Researcher: A methionine in a loop of the target lies among several of the nanobody's aromatic rings. What are these proteins?

The target, the palmitoyl-protein thioesterase ABHD10 from Alphaproteobacteria: MTSLVSQSLTVGEEASRRDIGILRRPGKVPGLFWLNGFRSVMMGLKASAIDALGAEKGLSVTRFDYSGLGASGGTFEDGTISRWLEETIAVFGETTGPQILIGSSMGGWLALLLARHLLQTGEKRLSGIVLIAPAVDATHDLIPARLTSEQQARLVATGHVDRDSAYGDGPYRYTKKLLDDGANHLLFGRVIETGCPVHILQGGRDPDVPPAHAQKLLTHILHDPVTYTLIPDGDHRLSRNEDLERLRAAVLGMVQS

The starting nanobody: DVQLVESGGGSVQAGGSLRLSCAASGKTSDIYAMGWFRQAPGKEREGVAAGFRVENYGYYADSVKGRFTVSLDNAENTVYLQMNSLKPEDTALYYCAATEYESVNFYDPKSYNYWGQGTQVTVSS

Here is the predicted structure of the unmutated complex.
Amino acid sequence: MTSLVSQSLTVGEEASRRDIGILRRPGKVPGLFWLNGFRSVMMGLKASAIDALGAEKGLSVTRFDYSGLGASGGTFEDGTISRWLEETIAVFGETTGPQILIGSSMGGWLALLLARHLLQTGEKRLSGIVLIAPAVDATHDLIPARLTSEQQARLVATGHVDRDSAYGDGPYRYTKKLLDDGANHLLFGRVIETGCPVHILQGGRDPDVPPAHAQKLLTHILHDPVTYTLIPDGDHRLSRNEDLERLRAAVLGMVQS
Amino acid sequence: DVQLVESGGGSVQAGGSLRLSCAASGKTSDIYAMGWFRQAPGKEREGVAAGFRVENYGYYADSVKGRFTVSLDNAENTVYLQMNSLKPEDTALYYCAATEYESVNFYDPKSYNYWGQGTQVTVSS
């Protein structure tokens, strides 16, 4: 097995300068490129399972923490889709050769935004995308729908709102800055181009990203091959052993295609 | 609740080594990560190292990287900090900390739910 390499990458300038913690496994291509969900870190169960798969197959693996989280600098309350996308693009630039993106929840949204960016710049290094409960357009379509009228008023009045998590790891702070910035990154309403095959894994009992949301995403991916796996009893995290087995199979399908 | 008990602190000359231990007891099955913090007189508490249940890998502050090694024994619910090549600047009260949540900044004290009482490390020149 190749050894993990810890790396720090400076992103931004002046007041926005922050160090991004990266954990890499050297190996063959296609590399596996993991994208955390909201408030998630690169040492989570799914991220660790992807690294273990890369180690087993001799593939490179790249993981990182968004600013304000895990091993990265910065402040969580400064986080926006723009800021975290900038970090994602920078970390992807540290990779070489073909990559498979694996994105969970908000990380799925960022994976699609990264793919769009790469197409716009002519980069051809994506060989596949695996999306886990993808929270596309979450700041517009998902988070506001979960707020009560009182929470929405507090968000407007104070610039943030704290909300309990269904998984007991809360509260989650949503900032007005995050929600306002997210409006600049909406993907629904037009064809979503990726330039590579896409595999969506979705839980049937997901309270945060309903199955209907993933079905809406399917209607927007018209020019790339897409596979959809519904796990009827699956939740938002899809972190049971059988869920991780399905994730593994999806990633291996991308490696072999 | 989780209780954390540190041991292994003491005095050592520069260039020496110490090994800190922190045993967790109580409802330890939910611990996701354990870490070490330190606080020198007149300074803020700062993160030193963090270890995880999900894999054998540690995060380290830049000032200790290459000299300190963190390890987590899942069976004994004990985190260790092996401190080599100690410098006078490493003199501090060292705290063990634990968290149940993946959604943390591992170097931020506010991310940890449980704290030990601390063990003193003194490095003389």

Modeller: That is the target's Met43, met by the binder's Tyr32 in CDR1 and Phe52, Tyr57 and Tyr59 in CDR2. Numbering is sequential, not an antibody scheme. All structures and binding effects here are computed, not measured.

Researcher: What does serine 103 to threonine do in CDR3?

Modeller: It is expected to bind about as well. Serine only grazes the target's Arg39, Ser40 and Asp169, and threonine grazes Val41 instead. The starting sequence remains the working design.

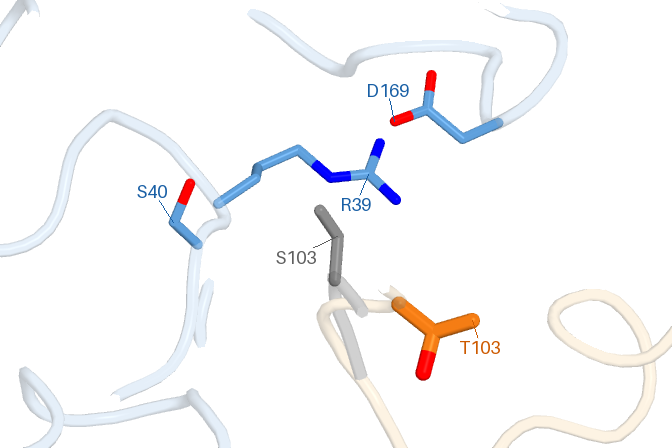
Serine 103 to threonine near Arg39, Ser40 and Asp169, with the old side chain gray, the new orange and target residues blue. Dashes in these pictures mark polar contacts in a single prediction; only those that persist from model to model count as bonds in the text.

Researcher: And tyrosine 32 to phenylalanine with phenylalanine 52 to arginine?

Modeller: That variant is expected to be a far weaker binder, with no reliable pose, and is dropped. Both original rings lie against the target's Met43. A charged arginine probably suits that greasy side chain poorly, though the edits aren't separated here.

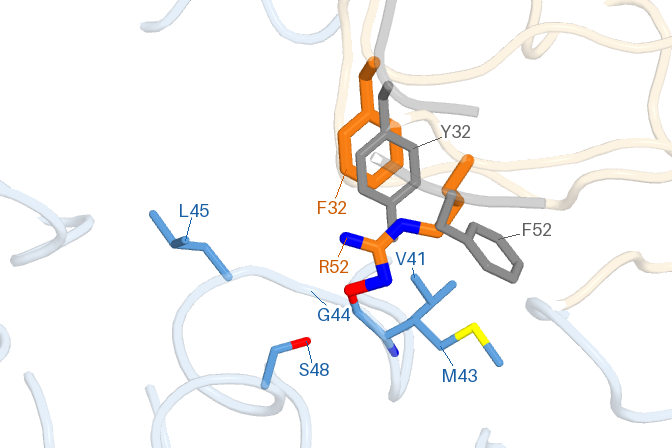
Tyrosine 32 to phenylalanine and phenylalanine 52 to arginine, around Val41, Met43 and Ser48.

Researcher: What about tyrosine 57 to histidine?

Modeller: A stronger binder is expected, and it becomes the working design. Tyrosine hydrogen-bonds to the target's Ser6 and rests on Leu23 and Met43. Histidine keeps only Leu23 in this prediction, while the binder's Phe106 gains the target's Ala71. The smaller ring may let the nanobody settle better, but the contacts don't clearly explain the gain.

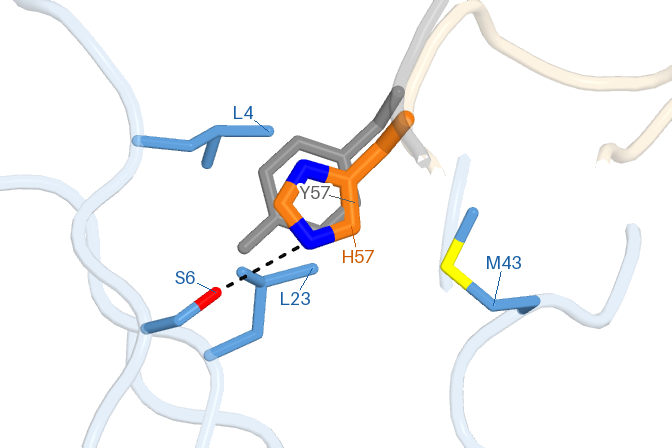
Tyrosine 57 to histidine beside Leu4, Ser6, Leu23 and Met43.

Researcher: Valine 104 to leucine, in CDR3?

Modeller: Expected binding is essentially unchanged, so valine stays. Either residue forms a backbone-to-backbone hydrogen bond with the target's Gly70, which needs no particular side chain.

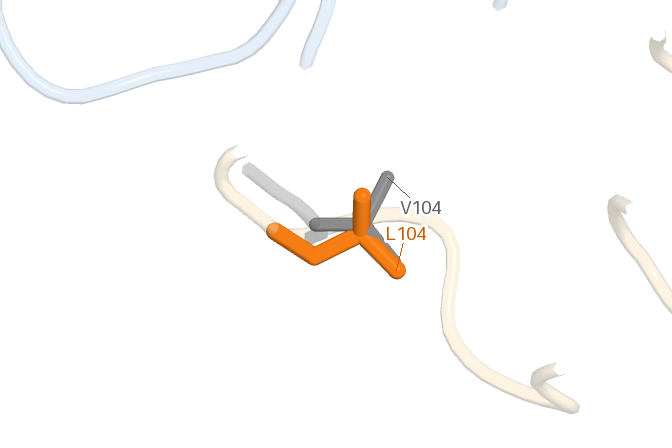
Valine 104 to leucine, with no target residue near enough to draw.

Researcher: How about tyrosine 59 to aspartate with valine 104 to asparagine?

Modeller: Together they are expected to make a much weaker binder, without a dependable pose, and neither is kept. Tyr59 covers the target's Met42, Met43 and Ala71, where a short, charged aspartate seems a poor substitute. The asparagine could also contribute.

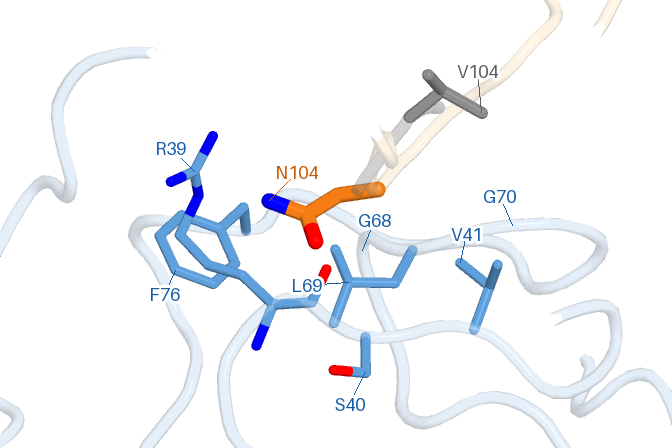
Valine 104 to asparagine, laid onto the earlier pose near Arg39, Val41 and Gly70.

Researcher: And tyrosine 59 to valine with asparagine 105 to threonine?

Modeller: This pair is expected to be a weaker binder and is set aside. Valine holds none of tyrosine's contacts, while threonine, like asparagine, only brushes the target's loop around Gly68 and Gly70. Valine is hydrophobic but probably lacks the reach.

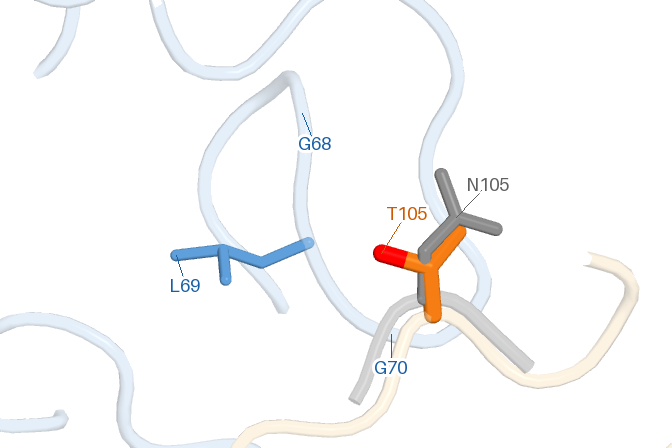
Asparagine 105 to threonine beside Gly68, Leu69 and Gly70.

Researcher: What happens with valine 54 to leucine, in CDR2?

Modeller: Expect a far weaker binder, with no trustworthy pose. Valine, which stays, sits against Ser48 in a target helix. Leucine is chemically similar but longer, suggesting there is little spare room.

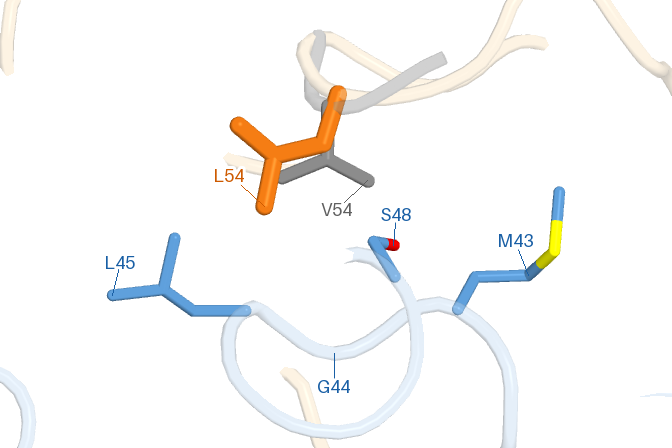
Valine 54 to leucine near Met43, Leu45 and Ser48.

Researcher: Tyrosine 59 to histidine with phenylalanine 106 to aspartate?

Modeller: The variant is expected to be a much weaker binder, has no convincing pose and is discarded. Phe106 covers the target's Val41, Met43, Gly70 and Ala71, adjoining Tyr59's patch. Both replacements are smaller and more polar, so either could spoil that nonpolar packing.

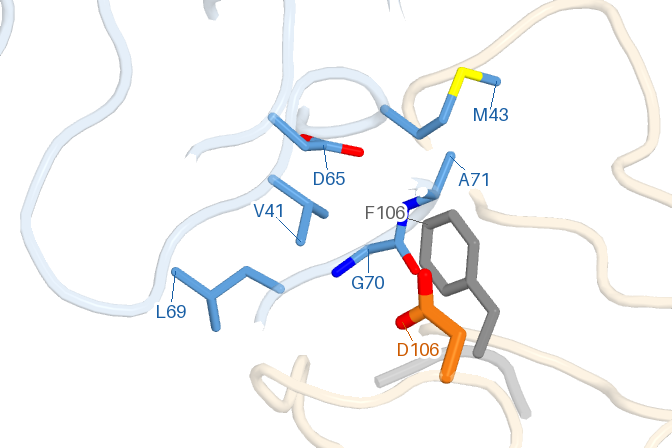
Phenylalanine 106 to aspartate, laid onto the earlier pose near Val41, Met43, Gly70 and Ala71.

Researcher: What of glutamate 100 to phenylalanine with asparagine 105 to lysine?

Modeller: These are expected to give a stronger binder, and both enter the working design. Where asparagine skims the target, lysine reaches the backbone of Gly74 and hydrogen-bonds to it. Position 100 has no lasting target contact either way. The new bond is a plausible cause, but phenylalanine could help indirectly.

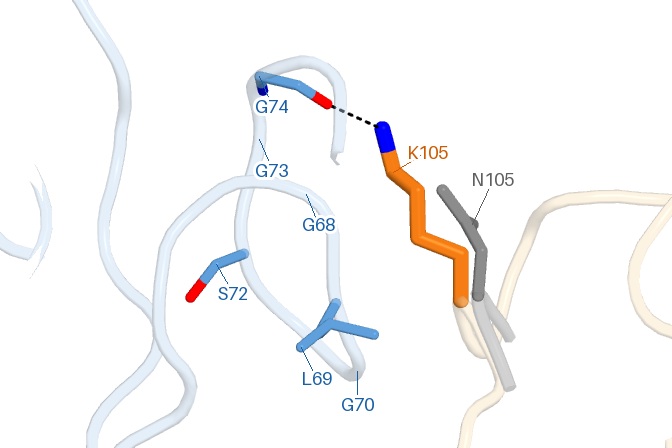
Asparagine 105 to lysine along the loop from Gly68 to Gly74.

Researcher: And tyrosine 32 to phenylalanine with asparagine 113 to glycine?

Modeller: The result is expected to be a stronger binder, so both are carried forward. Without the hydroxyl, the ring loses its hydrogen bond to the target's Met43 backbone but lies across Val41, Met43 and Gly44. The binder's Glu102 also gains a hydrogen bond to the target's Ser40. Position 113 makes no steady contact, though glycine might alter CDR3's shape, so credit is uncertain. This does point to arginine 52 as the likelier problem earlier.

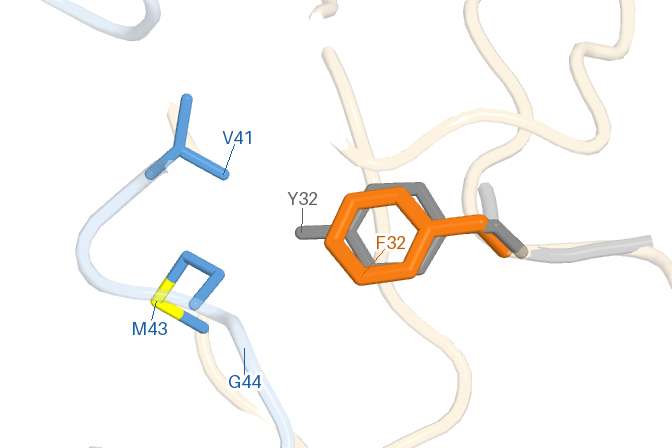
Tyrosine 32 to phenylalanine beside Val41, Met43 and Gly44.

Researcher: Serine 103 to glycine?

Modeller: It is expected to be neither stronger nor weaker, and serine stays. Serine by now hydrogen-bonds to the target's Arg39. Glycine bonds to Arg39 and Tyr172 through its backbone, perhaps compensating.

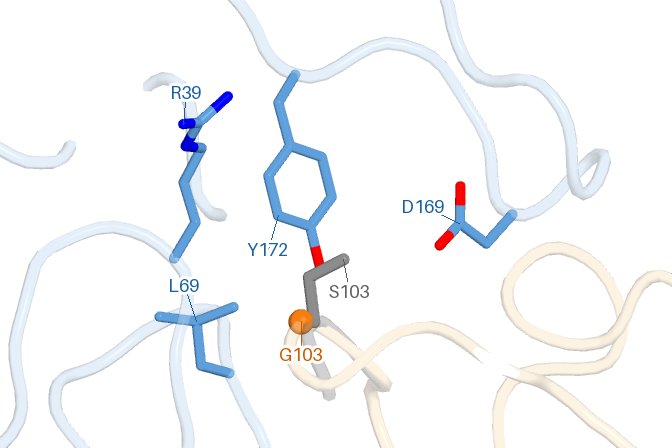
Serine 103 to glycine near Arg39, Asp169 and Tyr172.

Researcher: What about tyrosine 101 to serine?

Modeller: Little change in binding is expected, and the edit isn't adopted. Tyrosine rests on the target's Gly168 and Asp169 and hydrogen-bonds to the Gly168 backbone, whereas serine hardly reaches Asp169. The binder's Glu102 also loses Ser40, while Ser103 gains a bond to the target's Arg39 backbone. The ring appears dispensable.

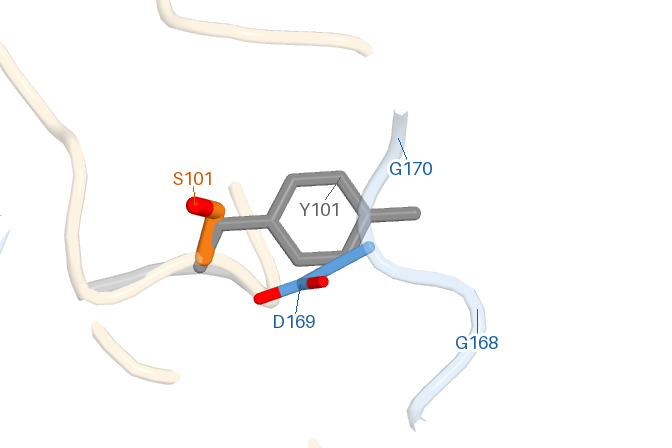
Tyrosine 101 to serine beside Gly168, Asp169 and Gly170.

Researcher: Phenylalanine 32 to alanine with valine 54 to leucine?

Modeller: A far weaker binder is expected, with no settled pose, so both are rejected. Alanine removes the ring covering the target's Met43, and leucine probably crowds Leu45 and Ser48. Leucine alone already has a large effect, so alanine's share is unknown.

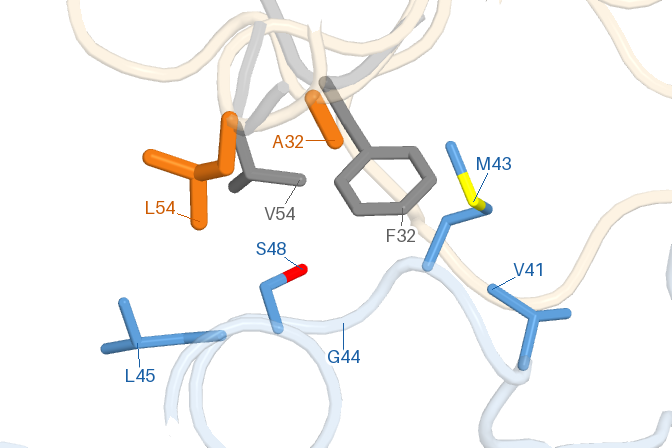
Phenylalanine 32 to alanine and valine 54 to leucine, around Met43, Leu45 and Ser48.

Researcher: And tyrosine 101 to serine combined with valine 104 to leucine?

Modeller: That is expected to be a comparable binder, as with each edit alone, and the working design stands. Serine now hydrogen-bonds to the target's Asp169 in place of tyrosine's bond to Gly168. Leucine keeps the Gly70 backbone bond and adds contact with Val41, without evident benefit.

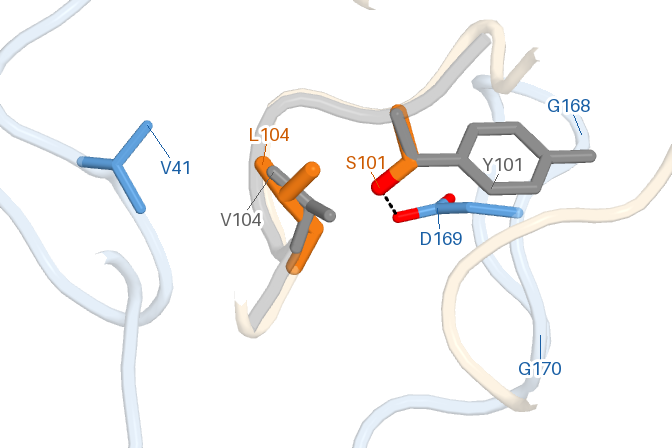
Tyrosine 101 to serine and valine 104 to leucine, near Val41, Gly168 and Asp169.

Researcher: Phenylalanine 32 to leucine with glutamate 102 to isoleucine?

Modeller: This variant is expected to be a much weaker binder and isn't kept. Leucine loses the ring's hold on the target's Val41, Met43 and Gly44, suggesting that hydrophobicity alone is insufficient. Isoleucine touches Val41 but cannot make glutamate's hydrogen bond to Ser40. Either loss could matter.

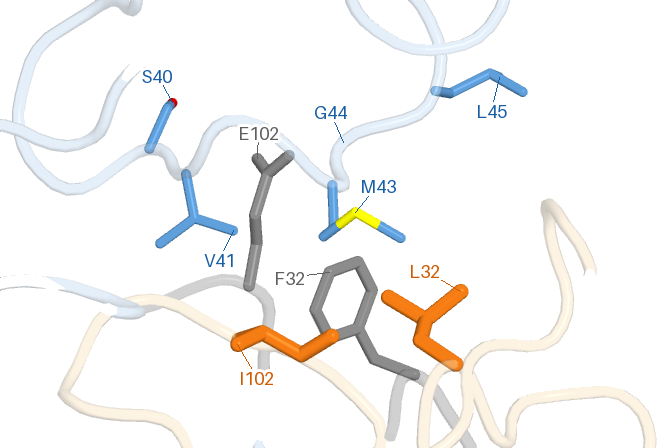
Phenylalanine 32 to leucine and glutamate 102 to isoleucine, around Ser40, Val41 and Met43.

Researcher: How about glutamate 102 to glutamine with serine 103 to arginine?

Modeller: They are expected to yield a weaker binder, and both are left out. Glutamine loses the bond to the target's Ser40 and makes only glancing contacts. Arginine bonds to the backbone of Arg39, Asp169, Gly170 and Pro171, but brings positive charge close to Arg39. Removing the neighbouring negative charge may worsen that repulsion.

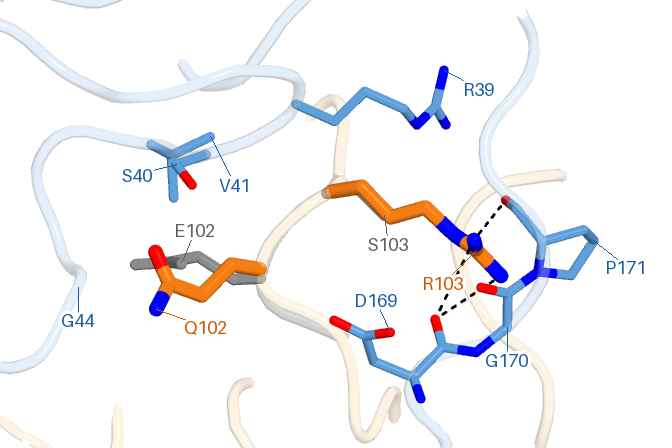
Glutamate 102 to glutamine and serine 103 to arginine, near Arg39, Ser40 and Asp169.

Researcher: And histidine 57 to valine with glutamate 102 to tryptophan?

Modeller: Here a far weaker binder is expected, and neither is retained. Histidine at this stage contacts the target's Leu4 and Leu23 and hydrogen-bonds to Ser6, while valine touches only Met43. Tryptophan leaves Ser40 for Arg237. The binder's Phe32 and Val54 lose contacts too, suggesting a shifted nanobody.

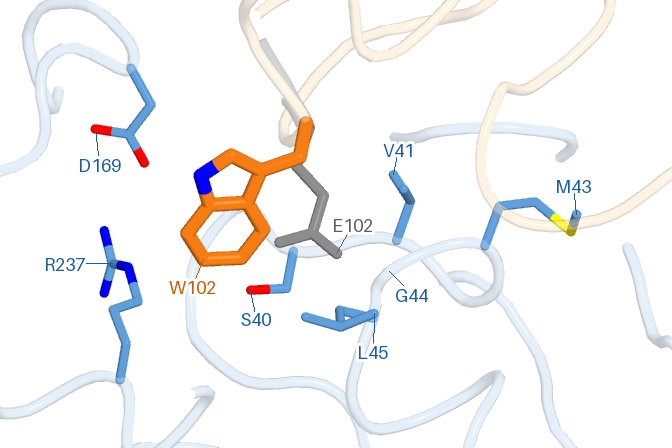
Glutamate 102 to tryptophan, with Ser40, Met43 and Arg237.

Researcher: Which design is best overall?

Modeller: The one carrying His57, Phe100, Lys105, Phe32 and Gly113. It has a confidently predicted interface and is expected to be a far stronger binder than the start.

Its sequence: DVQLVESGGGSVQAGGSLRLSCAASGKTSDIFAMGWFRQAPGKEREGVAAGFRVENHGYYADSVKGRFTVSLDNAENTVYLQMNSLKPEDTALYYCAATFYESVKFYDPKSYGYWGQGTQVTVSS

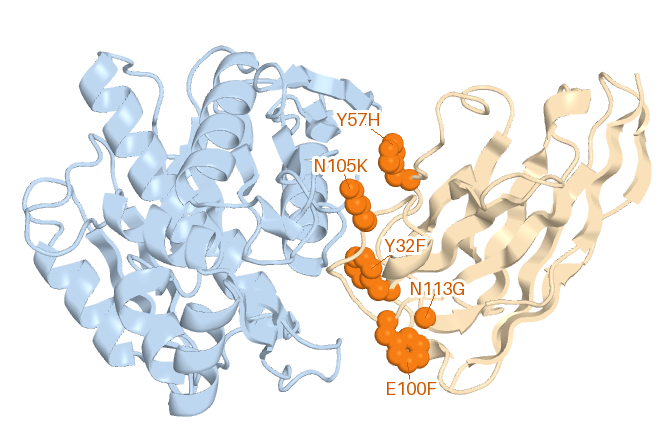
The final complex, target pale blue and binder pale orange, with side chains that differ from the start as orange spheres.

Researcher: So what does this target want from a binder?

Modeller: The predictions favor aromatic rings at binder positions 32, 52, 59 and 106, covering the target's Val41, Met42, Met43 and Ala71. They favor a compact valine at 54 against the target's helix, and histidine at 57 beside its Ser6 and Leu23. The binder's Glu55 forms a salt bridge with the target's Arg63, but no variant tests it.

In CDR3, they favor lysine at 105 reaching the target's Gly74 backbone, and glutamate at 102 near its Ser40, though both are only changed alongside other edits. Positions 101, 103 and 104 tolerate some variation, with 103 apparently best kept small. The predictions argue against shrinking or charging the aromatic cluster, lengthening position 54, and placing positive charge beside the target's Arg39.